# Designing an antibody Fv against aryl-sulfate sulfotransferase

The target is aryl-sulfate sulfotransferase from Alphaproteobacteria, possibly just one domain of it.

Target (residues unprefixed, numbered sequentially): MPGTKRTSATGLHKRSVTLHGHATSVALEPAFWDALQLWAHEEGVSLAALIASIDRRREDGSLASALRLAVLAYAFAREPSR

Starting Fv (H: heavy, L: light, each numbered sequentially): VH: QVQLVQSGAEVKKPGSSVKVSCKASGGSISFRQTSWVRQAPGQGLEWMGGILPAFDLTNYAQKFQGRVTITADESTSTAYMELSSLRSEDTAVYYCARPRRLRGYTVLGLAVWGQGTLVTVSS VL: AIRMTQSPSSVSASVGDRVTITCRASQGISNDRAWYQQKPGRAPKLLISTGNRLQSGVPSRFSGGGSGRGFTLTISSLQLEDFATYYCQQREGSSYTFGQGTKVEIK

Every structure here, and every verdict on whether binding rises, falls or holds, is computed rather than measured.

## CDR-H1 and the light chain

Step 1. I'd call H:F31I + L:R91L + L:S94D a predicted loser for binding. In the parent sequence, H:F31 rests against W39, E79 and P80, L:R91 hydrogen-bonds to the backbone of H41 and E42, and L:S94 grazes E43 and G44. The variant has no reliable docked model. Leucine cannot make arginine's side-chain hydrogen bonds, and aspartate may repel E43, but no single mutation can be blamed.

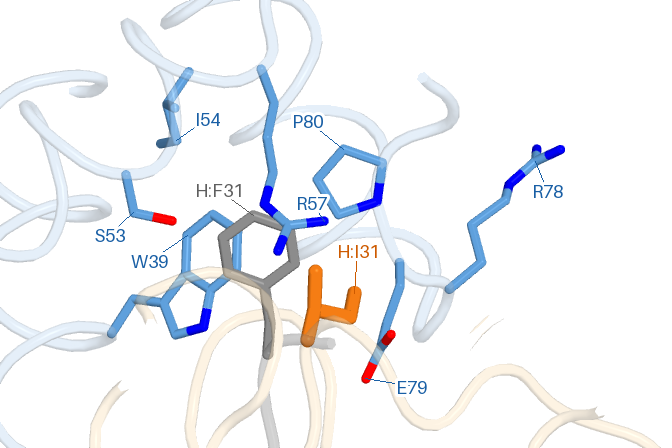
H:F31I overlaid on the parent's pose near W39, E79 and P80, with the old side chain gray, the new one orange and target residues blue. Only one of the repeated predictions is pictured each time, with dashes for its possible hydrogen bonds; the description keeps to bonds found in a majority of the models.

Step 2. If H:R32Y is engineered into this binder, the target is predicted to find it a tighter partner. In CDR-H1, arginine's salt bridge to E43 gives way to a tyrosine that lies against A77 and hydrogen-bonds to the R78 backbone. The pose shifts too: H:R100 pairs with E79, and H:R101 leaves Y74 for E42. The benefit may owe as much to this repositioning as to the ring. H:Y32 carries forward.

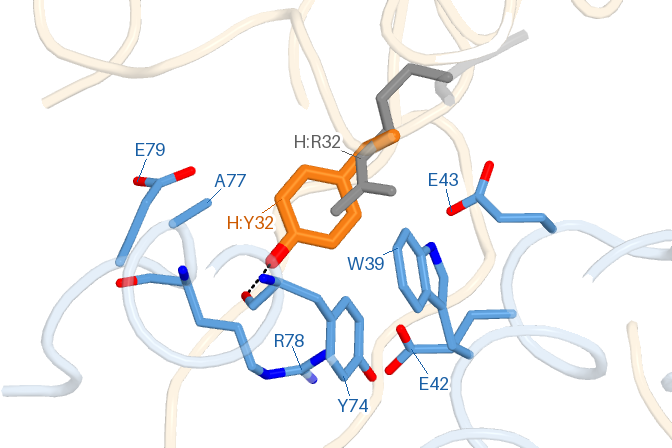
H:R32Y with E43, A77 and R78.

Step 3. The way I see it, L:D32S is a loss for predicted binding. This CDR-L1 aspartate only brushes H41, and serine makes no lasting contact. Amid other rearrangements, H:Y32 loses A77 and R78, and H:Q33 loses its backbone bond to E43. The aspartate may support the pose indirectly, so it stays.

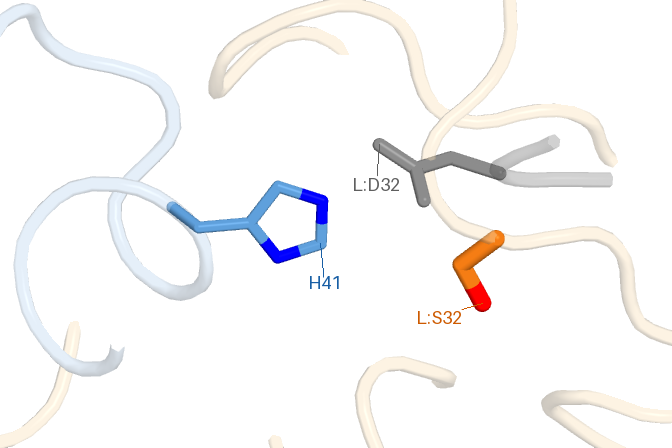
L:D32S beside H41.

## Around CDR-H1 and CDR-H2

Step 4. Bottom line on H:D56W: predicted binding is essentially unaffected. The CDR-H2 aspartate skims R57, whereas tryptophan packs against it, and H:Y105 picks up S81. Aromatic rings often suit arginine, but the extra contact brings no clear benefit here, and the parent sequence stands.

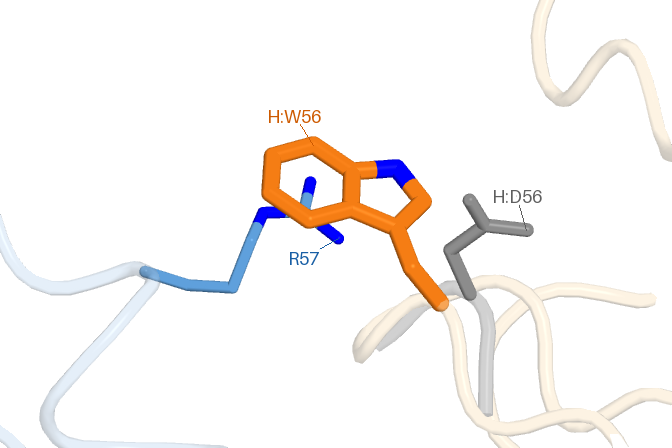
H:D56W beside R57.

Step 5. Swapping in H:S28P should leave an about equally good binder, going by the prediction. Neither serine nor proline at this CDR-H1 position holds on to the target in the current pose, which probably explains the tolerance. H:P53 gains a backbone bond to R57, but the mutation is not kept.

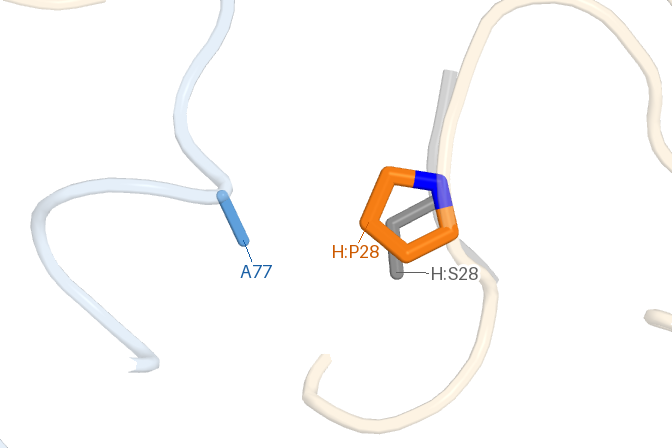
H:S28P with A77.

## The heavy-chain loops, E42, E43 and the target's tail

Step 6. The H:Y32S + H:R101K + H:L102R + L:S56N change seems to help predicted binding a great deal. H:S32 gives up tyrosine's contacts and just grazes E43. In CDR-H3, H:K101 keeps the salt bridges to E42 and E43 and the backbone pairing with E79, without arginine's close approach to the like-charged R78. H:R102 retains the backbone bond to R78 and trades leucine's packing on E79 for a hydrogen bond to the P80 backbone. L:N56 reaches R82, where serine had no stable contact.

Less repulsion and a better hold on the tail could outweigh the losses, which include the H:R98 salt bridge to E79. All four mutations carry forward, with the credit shared.

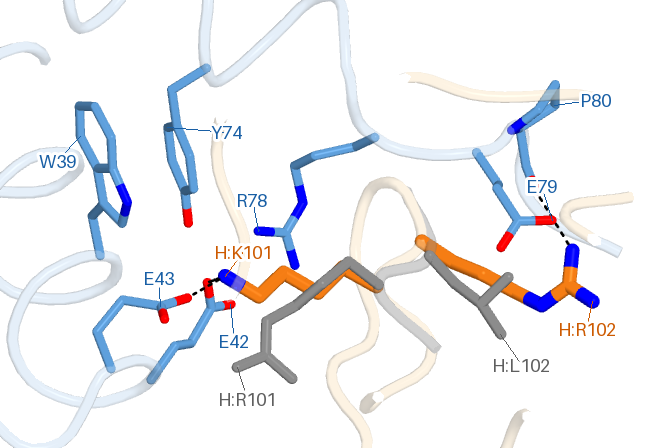
H:R101K and H:L102R with E42, E43, R78, E79 and P80.

Step 7. I'd call H:S32E a heavy loser for predicted binding. Serine sits at the edge of E43, while glutamate finds no steady partner. H:F31 and H:Q33 lose their backbone bonds to W39 and E43, although H:R102 gains a salt bridge to E79. I suspect that acid facing acid pushes CDR-H1 away. Serine stays.

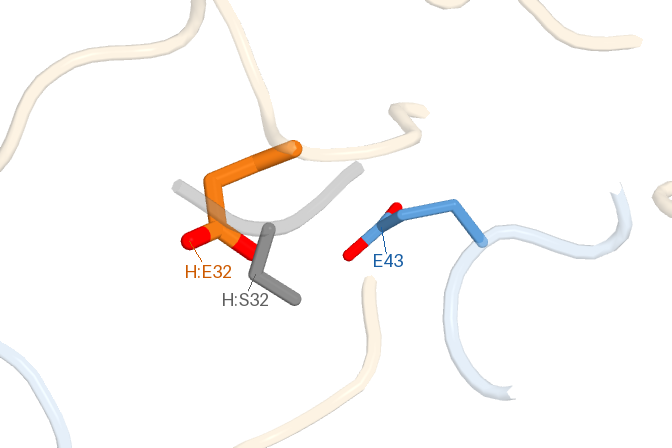
H:S32E near E43.

Step 8. If H:F55A is engineered in, the target should find the modelled binder a tighter partner. Phenylalanine packs against W39, L50, S53 and I54, so this looks like a sacrifice. With alanine, though, the backbone hydrogen-bonds to S53 and R56, H:P53 bonds to R57, and H:A54 settles against W39. The ring may have been holding CDR-H2 off the helix. H:A55 joins the parent sequence.

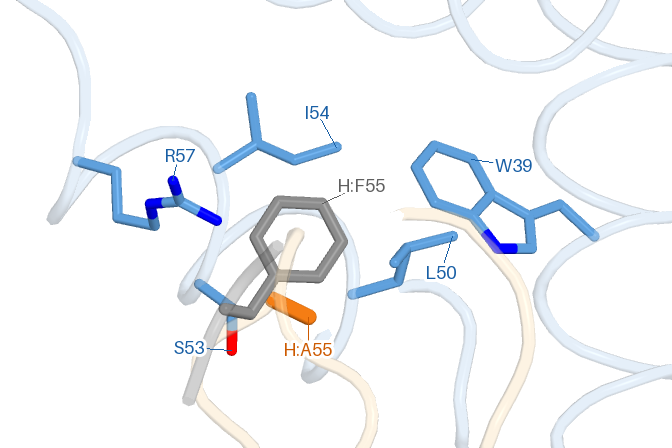
H:F55A with W39, L50, S53, I54 and R57.

Step 9. The way I see it, H:D56R + H:R102E + L:R91M is a large predicted loss for binding. Beforehand, H:D56 lies against R57, H:R102 engages R78, P80 and R82, and L:R91 bonds to the backbone of H41 and E42. Afterwards there is no trustworthy pose to inspect. Arginine beside R57, glutamate near E79 and methionine's inability to donate side-chain hydrogen bonds are all plausible culprits. None is kept.

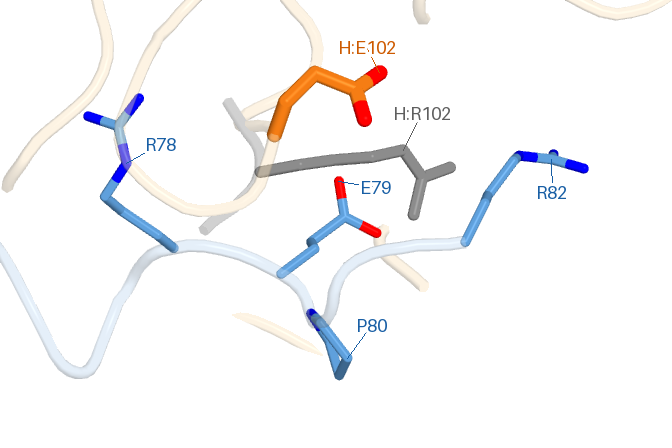
H:R102E overlaid on the parent's pose, with R78, E79, P80 and R82.

Step 10. Bottom line on H:S32H + H:L57T + H:R102Y: much poorer predicted binding. Histidine improves on serine's glancing contact, bonding to E43 and packing on it and Y74. H:T57 rests on V45, which leucine only skimmed. H:Y102 keeps the backbone bond to R78 and leans on E79, but loses P80 and R82. H:V2 also loses its packing on E79, and CDR-H2's backbone bonds reshuffle. The new contacts apparently cannot make up for these disruptions, so the parent sequence stands.

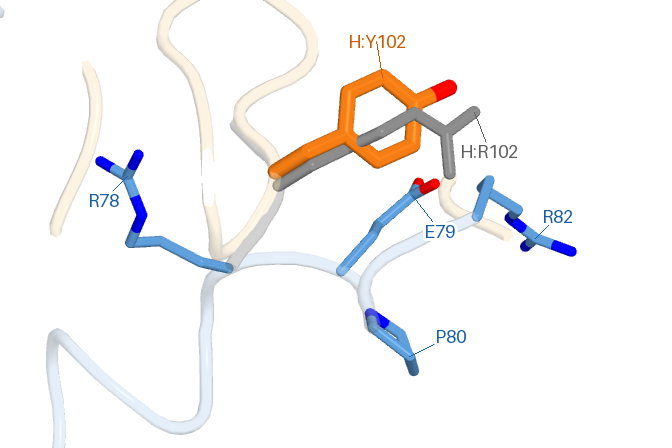
H:R102Y with R78, E79, P80 and R82.

Step 11. Swapping in H:L52F + H:R102H + L:S94Y is expected to leave a far weaker binder. H:F52 extends leucine's E43 contact to W39 and L50, while L:Y94, like serine, remains peripheral. H:H102 keeps only the backbone bond to R78, and H:V2 again loses its packing on E79. The set is dropped. Suspicion grows that H:R102 matters for holding the tail, although it has not been changed alone.

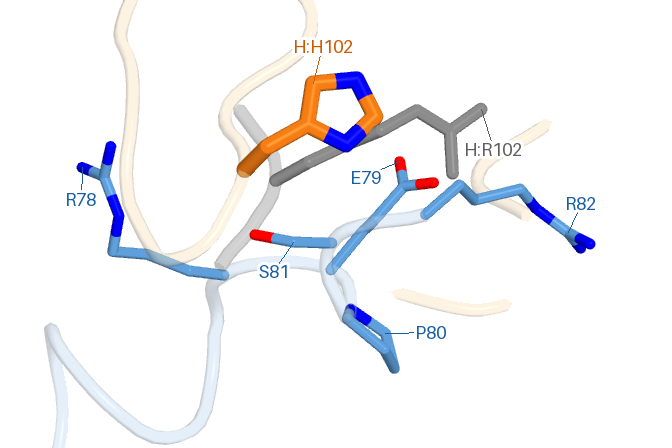
H:R102H with R78, E79, P80, S81 and R82.

## The helix around W39 and E42

Step 12. The H:T106Q change seems to hurt in the prediction. This CDR-H3 threonine hydrogen-bonds to both E42 and R78. Glutamine packs against L38 and E42 but makes neither bond. A short hydroxyl side chain probably fits between those charged residues better than a long amide does, and threonine stays.

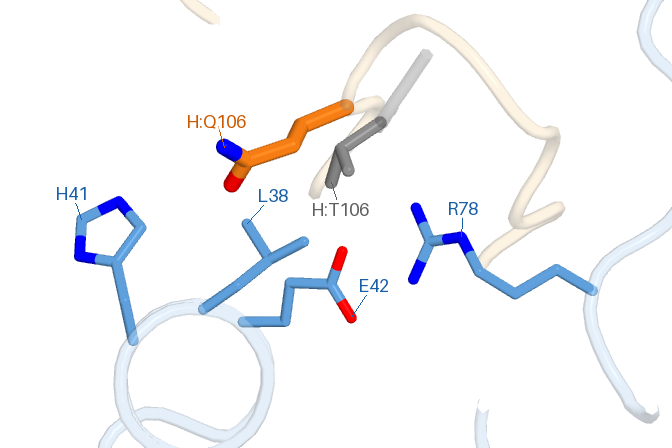
H:T106Q with L38, E42 and R78.

Step 13. I'd call H:L52V + H:T106S + H:L108M a loser by a wide margin in modelled binding. H:V52 still touches E43, and H:M108 still touches E42. H:S106 keeps the bond to E42 but misses R78, and H:V2 loses its backbone bond to E79. The missing R78 link echoes the previous step, but the contacts don't fully explain so large a drop. These mutations are discarded.

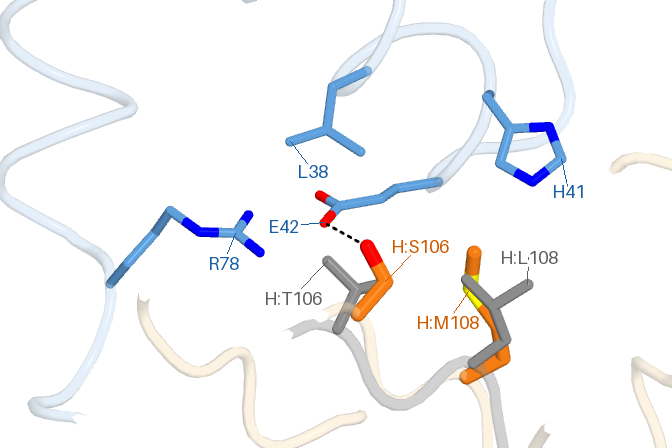
H:T106S and H:L108M with H41, E42 and R78.

Step 14. If H:S32T + H:A54Y + H:L108Y is engineered in, the target is predicted to find a tighter partner. H:T32 grazes E43 just as serine did. In CDR-H2, H:Y54 keeps alanine's W39 contact and backbone bond to R57, and now also packs against I54, R57 and A70. In CDR-H3, H:Y108 preserves the E42 contact while adding packing and a hydrogen bond with H41. H:P53 loses its bond to R57 and H:R103 its packing on R78. The tyrosines likely fill unused space, though neither is tested alone. All three carry forward.

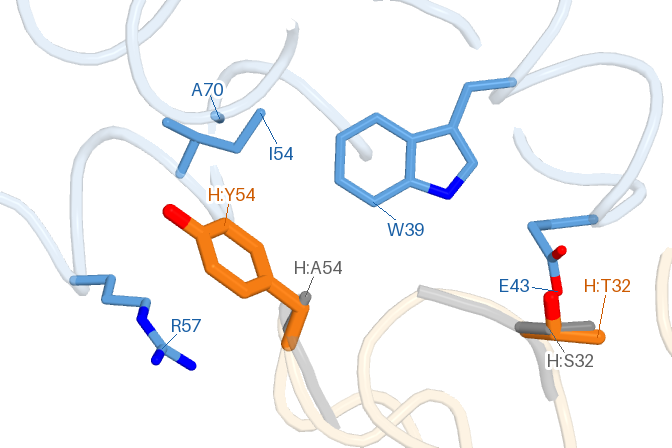
H:A54Y and H:S32T with W39, E43, I54, R57 and A70.

Step 15. The way I see it, H:F31I is a non-event for predicted binding. Isoleucine keeps the backbone bond to W39 and the packing on W39, Y74 and A77. It gives up A73, which H:Y54 picks up. A nonpolar side chain seems sufficient here, hinting that step 1's trouble lay in the light chain, though the pose differed then. Phenylalanine stays.

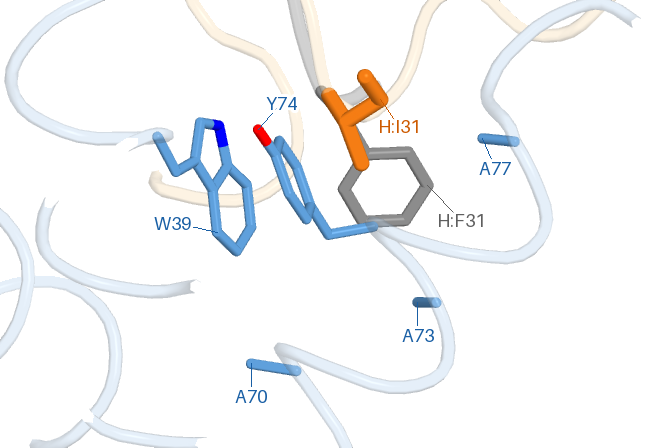
H:F31I with W39, A73, Y74 and A77.

## What this target wants

The best design comes from step 14, with a confidently modelled interface and much better predicted binding than the start. It carries H:R32T + H:A54Y + H:F55A + H:R101K + H:L102R + H:L108Y + L:S56N.

Final sequence: VH: QVQLVQSGAEVKKPGSSVKVSCKASGGSISFTQTSWVRQAPGQGLEWMGGILPYADLTNYAQKFQGRVTITADESTSTAYMELSSLRSEDTAVYYCARPRKRRGYTVYGLAVWGQGTLVTVSS VL: AIRMTQSPSSVSASVGDRVTITCRASQGISNDRAWYQQKPGRAPKLLISTGNRLQNGVPSRFSGGGSGRGFTLTISSLQLEDFATYYCQQREGSSYTFGQGTKVEIK

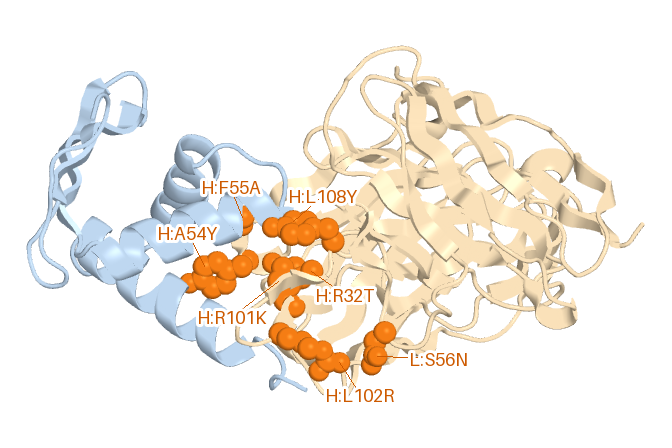
The final complex, with the target pale blue, the binder pale orange and side chains that differ from the start as orange spheres.

Around W39, the predictions favor nonpolar packing from phenylalanine or isoleucine at H:31 and tyrosine at H:54, with a small H:55 whose backbone can reach S53. H:L52 rests on E43, and the framework's H:E74 pairs with R57.

For the target's acidic residues, they favor positive charge in CDR-H3: H:K101 against E42 and E43, and H:R100 against E79. H:R102 and H:R103 hold the tail, largely through backbone hydrogen bonds. The best design also relies on polar side chains placed for specific bonds, with H:T106 linking E42 and R78, H:Y108 meeting H41, and L:R91 reaching the backbone of H41 and E42. Small, neutral serine or threonine suits H:32.

The predictions argue against glutamate at H:32, phenylalanine at H:55, glutamine at H:106 and serine at L:32. Replacing H:R102 or L:R91 also looks risky, though that evidence comes only from combined mutations.